# A nanobody variant series against rat Mamdc4

The target was apical endosomal glycoprotein (Mamdc4) from Rattus norvegicus.

Target sequence: SHHMATDFETGLGPWTQLEGWTRNFSAGSMVSPAWPHRDHSRNSAYGFFLVSVAKPGTTAVLYSPEFQGSVSYNCSFTFYYYLHGSEANQFQLFVQAQGLNTTQPPVLLRSRHGELGTAWVRDRVNIQSAHPFRILLAGETGPGGFVGLDDLIMSNHCIL

Starting nanobody, numbered sequentially along the chain: DVQLVESGGGLVQAGGSLRLSCAASGFTFSDHFMYWGRQAPGKGREWVSFISRSGSYTAYASSVKGRFTISRDNAKNTLYLQMNNLKPEDTALYYCAKHTRNNSQTAEFDSWGQGTQVTVSS

This is the structural model for those sequences.
Amino acid sequence: SHHMATDFETGLGPWTQLEGWTRNFSAGSMVSPAWPHRDHSRNSAYGFFLVSVAKPGTTAVLYSPEFQGSVSYNCSFTFYYYLHGSEANQFQLFVQAQGLNTTQPPVLLRSRHGELGTAWVRDRVNIQSAHPFRILLAGETGPGGFVGLDDLIMSNHCIL
Amino acid sequence: DVQLVESGGGLVQAGGSLRLSCAASGFTFSDHFMYWGRQAPGKGREWVSFISRSGSYTAYASSVKGRFTISRDNAKNTLYLQMNNLKPEDTALYYCAKHTRNNSQTAEFDSWGQGTQVTVSS
């Protein structure tokens, strides 16, 4: 398998953040009960995750490298998210087609908000795009809340 | 009662500029990704530009990239489209739209404005 997997333990890997997503860990910066006690990839208070720390009214944005178009439904993206501590938490996953002659807006594949429990949640989307594309991950943490990501995995059918 | 009201359209010569506005009410504007679309006579709708909630991320259709700039003012609940170097091919009804914020399994637009007509003469 030649999938792209990012556990954030040593950096962002191939992902580019524009603003607002920050690598962190539970034991070092936790001042709020909303934060997870452990990351997902290492199940450790010292394991790293991404957290949305944008100012109120500011959207944290993370995007993938460009993938080749995939007309089959075999390209999948698996990810883990954690939303806790505020009903105003928000997370969206978009796919943005790239290149000439695209006529479609970014496609919203997942939208999550509010309080979703105290465990990391596994989710998966299948991606079909006639054009090269990028994945866009947007987050906003509500007051006293937490919005986080860990273990972002593209299947081996998603070709760079 | 979500309302999106576009303005700023008109007749302009090729090479000219227009600035469109979209006044939003009836929802929390700053919670929503927004975009502009357009519909030319005899053609389907196409997207023009997309902007994140804060305005920190923008994207453009290839036909307008480098000529159009999307922006927003969350304090005034207003979305903008600055259109420069206009071409006859840009002639269309321009509308703003918002994405759904809810936990949705599908991509769809909740609301559209009525649009403002832009006509570019050669």
């Amino acid at each position: 398998s030649h999938h792209m997997a990012t556990d954030f333990e040593t950096g962002l890997g191939p992902w580019t953040q524009l603003e607002g997503w920050t690598r962190n860990f539970s034991a070092g910066s936790m001042v709020s009960p909303a934060w997870p006690h452990r990351d997902h990839s290492r199940n450790s208070a010292y394991g790293f995750f991404l957290v949305s720390v944008a100012k109120p009214g500011t959207t944290a944005v993370l995007y993938s490298p460009e993938f080749q178009g995939s007309v089959s439904y075999n390209c999948s993206f698996t990810f883990y998210y954690y939303l806790h501590g505020s009903e105003a938490n928000q997370f969206q996953l978009f796919v943005q087609a790239q290149g000439l002659n695209t006529t479609q807006p970014p496609v919203l594949l997942r939208s999550r908000h509010g309080e979703l429990g105290t465990a990391w949640v596994r989710d998966r989307v299948n991606i079909q795009s006639a054009h090269p594309f990028r994945i866009l991950l947007a987050g906003e943490t509500g007051p006293g809340g937490f919005v986080g990501l860990d273990d972002l995995i593209m299947s081996n059918h998603c070709i760079l | 009662d979500v309302q999106l009201v576009e303005s700023g359209g008109g007749l302009v010569q090729a090479g000219g500029s227009l600035r469109l506005s979209c006044a939003a009410s009836g929802f929390t504007f700053s919670d929503h990704f927004m975009y502009w679309g357009r519909q030319a006579p005899g053609k389907g709708r196409e997207w023009v530009s997309f902007i994140s909630r804060s305005g920190s991320y923008t994207a453009y259709a290839s036909s307008v990239k480098g000529r159009f700039t999307i922006s927003r003012d969350n304090a005034k609940n207003t979305l903008y489209l600055q259109m420069n170097n206009l071409k006859p091919e840009d002639t269309a009804l321009y509308y703003c739209a918002k994405h759904t914020r809810n936990n949705s399994q599908t991509a769809e637009f909740d609301s559209w404005g009525q649009g403002t007509q832009v006509t570019v003469s050669s």

All structures and outcomes described here are computational predictions, untested by experiment.

## F33M, R53T and Y57M

The first candidate changed three binder residues. Phe33 in CDR1 lay against target Phe94 and Ala138. In CDR2, Arg53 formed a salt bridge with target Glu140 and hydrogen bonds to Thr59, Gln90 and Gln92, while Tyr57 covered target Leu18, Val61 and Leu136.

Predicted binding was weaker, and the starting design remained the incumbent. The candidate could not be placed reliably on the target. Losing two rings and a charged hydrogen-bond donor probably removed too much support, though the cost of each could not be separated.

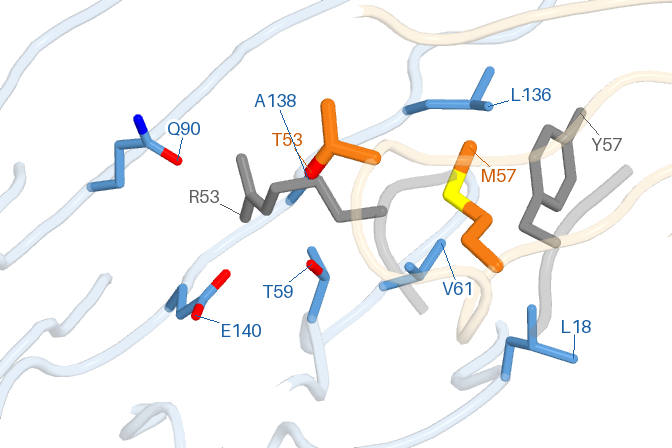
Y57M and R53T near target Leu18, Val61, Gln90 and Glu140, with old side chains in gray, new ones in orange and target residues in blue. Only one of the repeated predictions is pictured each time, with dashes for its possible hydrogen bonds; the text follows the consensus of the predictions, so the two can differ.

## N103S

Binder Asn103, in CDR3, only grazed target Ser111 and Arg112. Shortening it to serine left predicted binding essentially unchanged, and the mutation was not kept.

Ser103 settled against target Leu108 and Leu109 and hydrogen-bonded to the Leu109 backbone. Elsewhere, binder Ser54 gained hydrogen bonds to target Thr59, while framework Trp47 lost touch with target Pro106. The contacts did not explain why these additions brought no benefit.

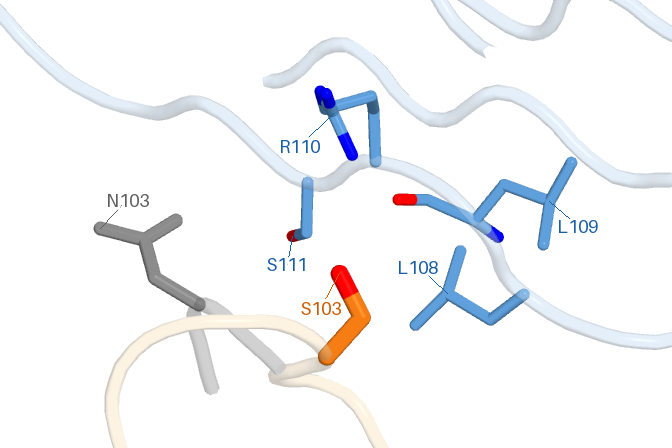
N103S beside target Leu108 to Ser111, with the old binder superimposed on the new pose.

## F33I and F50M

Aliphatic side chains replaced two binder rings that both met target Phe94. Phe33 also touched target Ala138, and Phe50 in CDR2 touched target Pro106.

This was a poorer predicted binder, so the starting design stayed. No dependable binding arrangement emerged. Both replacements were still hydrophobic, which suggested that the surface around target Phe94 needed the size or flatness of a ring at one or both positions.

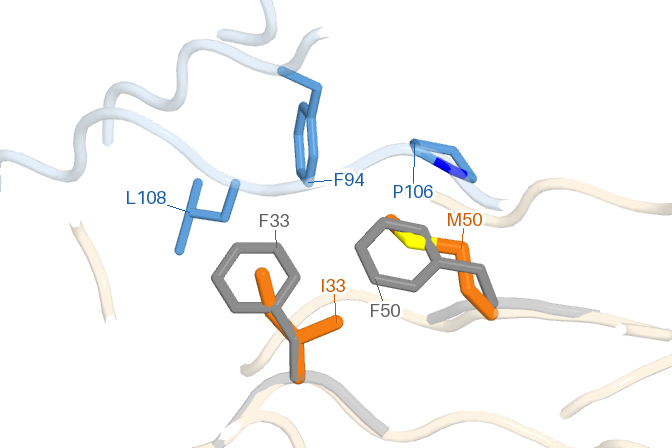
F33I and F50M near target Phe94, Pro106 and Leu108, with the old binder overlaid on the new pose.

## F33W, Q105Y and A107W

This candidate enlarged binder Phe33, beside target Phe94 and Ala138, and put two aromatic residues into CDR3. There, Gln105 had only brushed target Leu109, and Ala107 had scarcely reached target Leu108.

The predicted gain was large, and the candidate became the incumbent. Trp33 kept the old contacts, reached target Thr59 and hydrogen-bonded to Gln92. Binder Tyr105 lay against target Val107 and Gln128, and binder Trp107 against target Pro105. An indole offers both a broad face and an NH donor, which plausibly suited the partly polar surroundings of target Phe94. The CDR3 rings used surface that their predecessors had hardly engaged. The gain could be credited only to the three mutations together.

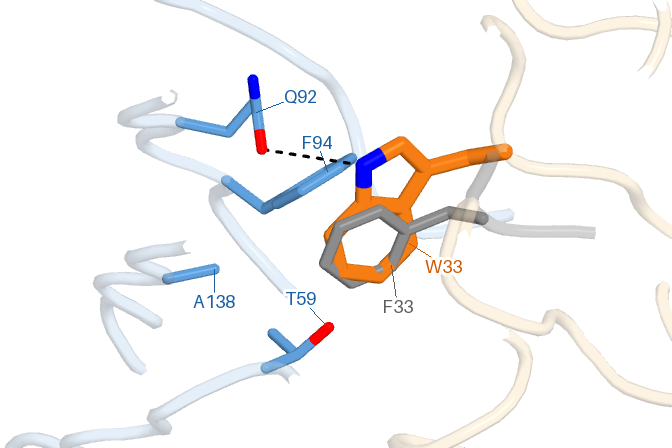
F33W among target Thr59, Gln92, Phe94 and Ala138.

## W33Y

Binder Trp33, which spanned target Thr59, Phe94 and Ala138 and bonded to Gln92, was changed to tyrosine. Predicted binding was far weaker, and tryptophan was retained.

The candidate had no reliable pose. An aromatic ring with a donor was evidently not enough here, perhaps because tyrosine has a smaller face and presents its donor in a different place.

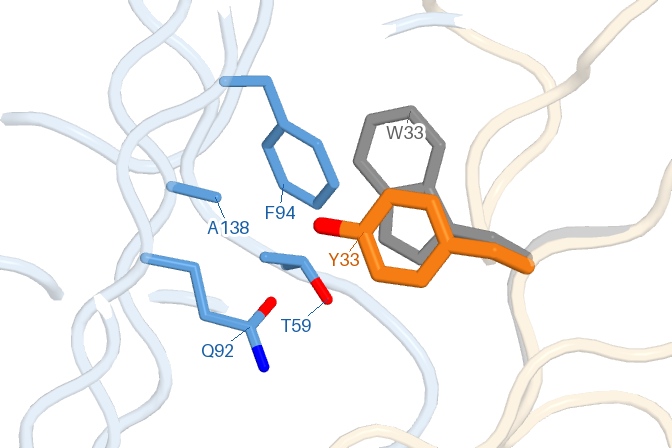
W33Y with target Thr59, Gln92, Phe94 and Ala138, the old binder superimposed on the new pose.

## Y35A

In CDR1, Tyr35 rested on target Pro105 and hydrogen-bonded to the backbone of Pro106. Cutting it back to alanine caused a large predicted loss, and the incumbent stood.

The binder's placement became uncertain. Alanine has neither a ring to lay against proline nor a hydroxyl, so the tyrosine probably helped anchor this target loop.

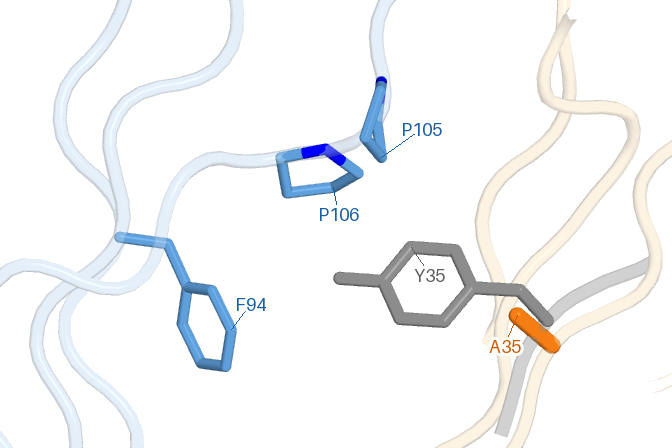
Y35A near target Phe94, Pro105 and Pro106.

## F50A and W107H

Two binder side chains were made smaller: Phe50, which contacted target Phe94 and Pro106, and Trp107, which leaned on target Pro105. The result was a far poorer predicted binder, and neither mutation was carried forward.

Ala50 made no consistent contact, and His107 only skimmed target Pro105. The binder shifted and picked up other contacts, including Trp47 with target Gln96. These apparently could not replace the lost aromatic cover around the target's proline pair.

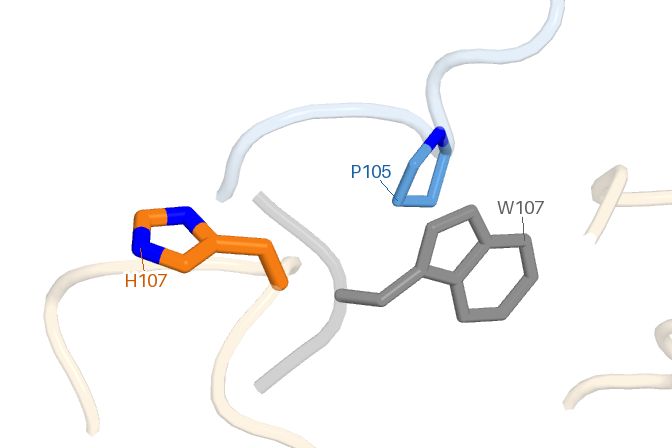
W107H beside target Pro105, with the old binder overlaid on the new pose.

## S54Y and N102Q

Ser54 in CDR2 hydrogen-bonded to target Thr59 and the backbone of Gly57, while Asn102 in CDR3 made only glancing contact with target Leu108, Leu109 and Arg110. With tyrosine and glutamine in their places, predicted binding was weaker, and the incumbent was kept.

Tyr54 lay along target Gly57 and Thr58 and bonded to Glu140, but the serine's bonds were gone. Gln102 remained loosely engaged. Binder Trp33 also lost its bond to target Gln92, so the bulkier CDR2 may have disturbed the neighbouring fit, although neither mutation was tested alone.

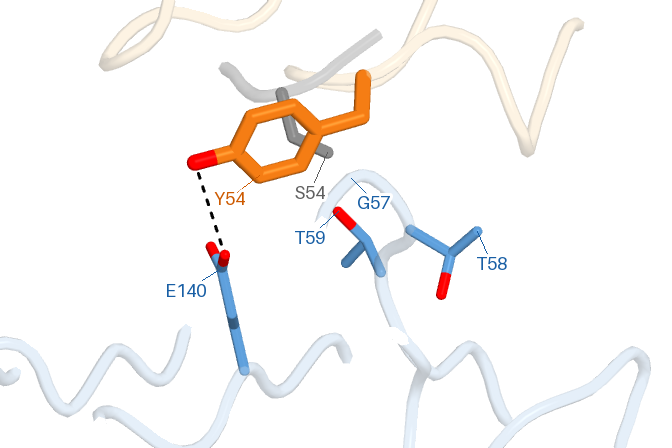
S54Y with target Gly57, Thr58, Thr59 and Glu140.

## N102E and N103G

Adjacent CDR3 asparagines became glutamate and glycine. Asn102 sat at the fringe of target Leu108 to Arg110, and in the incumbent Asn103 rested on target Leu109.

Predicted binding was stronger, making this the new incumbent. Glu102 lay against target Leu109 and Arg110, hydrogen-bonded to the Ser111 backbone and formed a salt bridge with Arg112. Gly103 made a main-chain hydrogen bond with the backbone of target Leu108, and binder His99 gained a bond to the backbone of target Pro106. The acid probably complemented this arginine-bearing strand while glycine let the loop approach it closely.

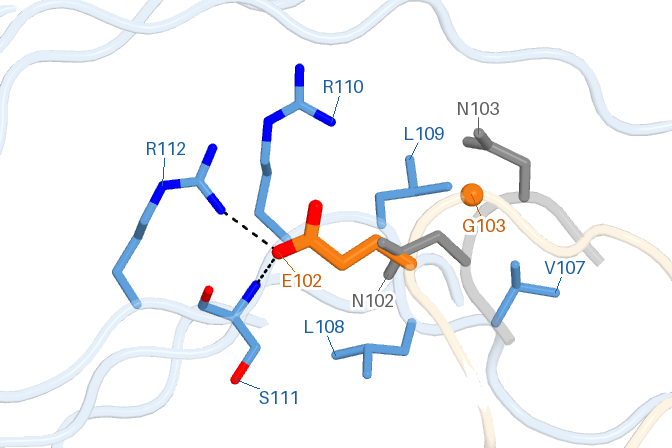
N102E and N103G along the target strand from Val107 to Arg112.

## G103I

Isoleucine replaced binder Gly103, whose contact was the backbone bond to target Leu108. A predicted loss followed, and glycine stayed.

Ile103 touched target Leu108 and Leu109, but the backbone bond disappeared. Binder His99 and Glu102 also lost their respective contacts with those leucines. A bulky, branched side chain seemed to hold the loop off the strand, costing more than its hydrophobic contact returned.

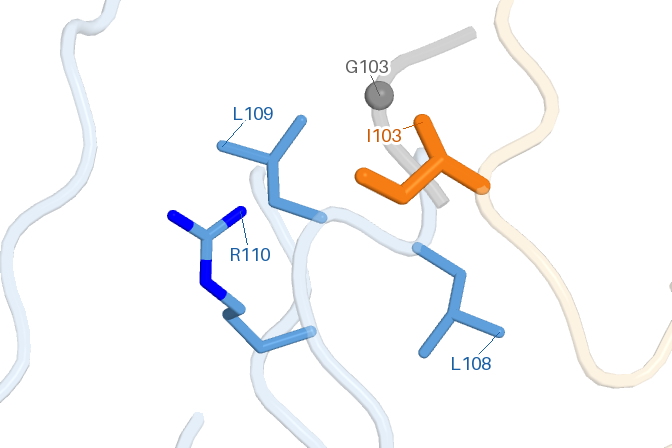
G103I next to target Leu108, Leu109 and Arg110.

## E102Y

Binder Glu102, which ran along target Leu109 to Ser111 and paired with Arg112, was exchanged for tyrosine. The candidate was a poorer predicted binder and was set aside.

Tyr102 covered target Leu108 to Arg110 and kept the Ser111 backbone bond, but offered Arg112 a hydrogen bond in place of the salt bridge. Binder Gly103 lost its bond to target Leu108, and binder Tyr105 its bond to target Asn126. Charge pairing and the seating of the loop probably mattered more than extra ring surface.

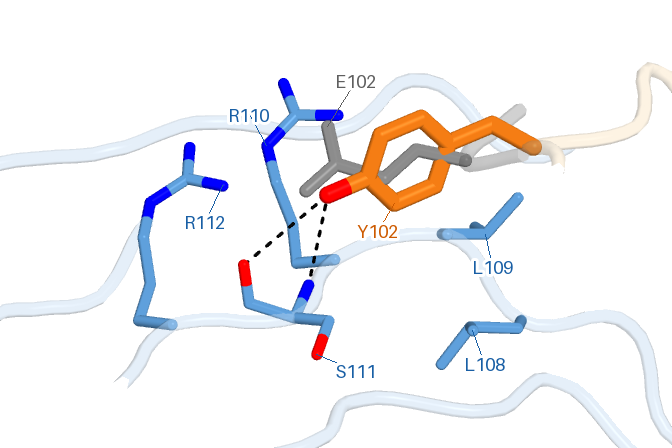
E102Y along target Leu108 to Arg112.

## Y57D

In CDR2, Tyr57 sat on the hydrophobic patch of target Leu18, Val61 and Leu136. Aspartate in its place made predicted binding much weaker, and the incumbent was unchanged.

No trustworthy pose was obtained. A short, charged side chain would be expected to leave this patch uncovered and to be costly to bury against it.

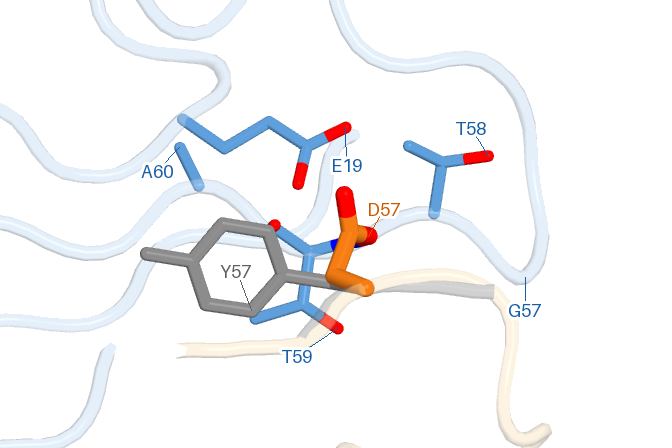
Y57D with target Glu19 and Gly57 to Ala60.

## H99F

His99 in CDR3 touched target Leu108 and hydrogen-bonded to the backbone of Pro106. Phenylalanine made no appreciable difference to predicted binding, so the incumbent kept histidine.

Phe99 reached target Phe94 as well as Leu108, but could not make the hydrogen bond. Alongside several contact changes elsewhere, added packing appeared to offset the lost polar interaction.

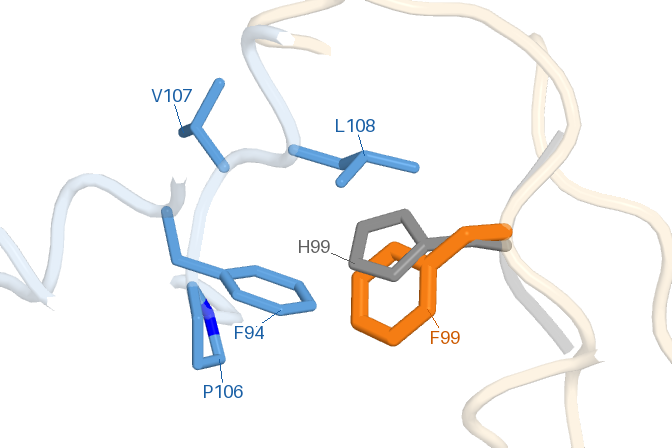
H99F near target Phe94, Pro106, Val107 and Leu108.

## H99Y

The same binder histidine, with its contact to target Leu108 and bond to Pro106, was next changed to tyrosine. This gave a slight predicted gain, and the candidate became the incumbent.

Tyr99 lay against target Phe94, Pro106 and Leu108 and preserved the Pro106 backbone bond, although binder Glu102 lost contact with target Leu109. Tyrosine seemed to combine the packing of phenylalanine with the hydrogen bonding of histidine.

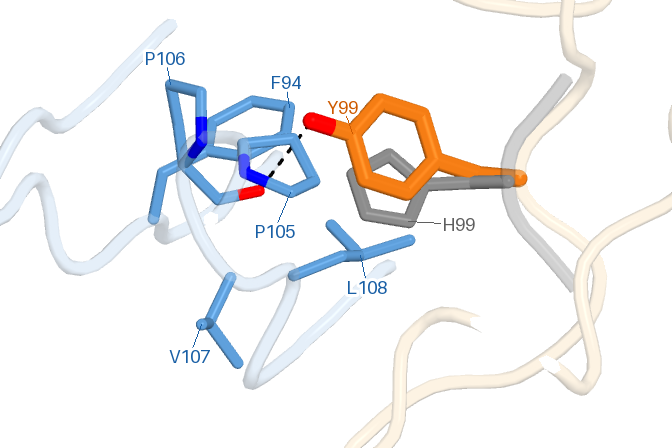
H99Y with target Phe94 and Pro105 to Leu108.

## F33W, H99Y, N102E, N103G, Q105Y and A107W together

The best design of the series carried these six mutations. It was a far better predicted binder than the starting nanobody, and its interface was modelled with confidence.

Final sequence: DVQLVESGGGLVQAGGSLRLSCAASGFTFSDHWMYWGRQAPGKGREWVSFISRSGSYTAYASSVKGRFTISRDNAKNTLYLQMNNLKPEDTALYYCAKYTREGSYTWEFDSWGQGTQVTVSS

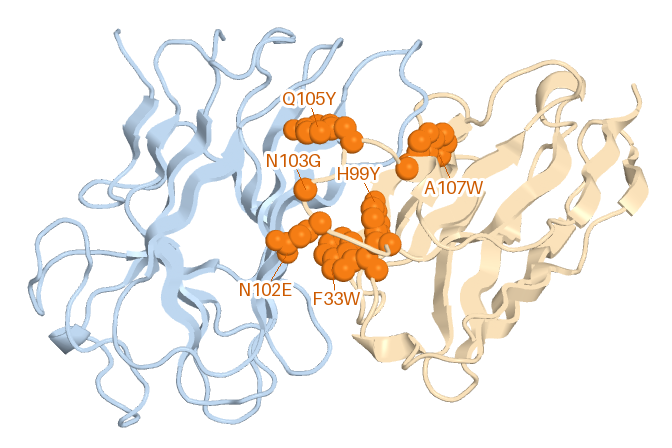
The whole final complex, with the target in pale blue, the binder in pale orange and side chains that differ from the start as orange spheres.

## What the predictions favor

The predictions favor aromatic cover over target Phe94 and the Pro105–Pro106 loop, supplied by binder Trp33, Tyr35, Trp47, Phe50, Tyr99 and Trp107. Single mutations gave the clearest support for Trp33 and Tyr35, and a slight preference for a ring with a hydroxyl at position 99. On either side, binder Tyr57 covers target Leu18, Val61 and Leu136, and binder Tyr105 meets target Val107 and Gln128. Binder positions 50, 53, 105 and 107 were changed only in combinations, and Trp47 was never varied, so their individual needs are less certain.

Along the target strand from Leu108 to Arg112, the favored pairing is an acid at binder position 102 and glycine at 103. Near target Thr59 and Gln90, the models support keeping the hydrogen-bonding CDR2 residues, including Arg53 and the small Ser54. They argue against shrinking the central rings, placing an acid on the hydrophobic patch at binder position 57, or adding bulk at 102 and 103, and possibly at 54.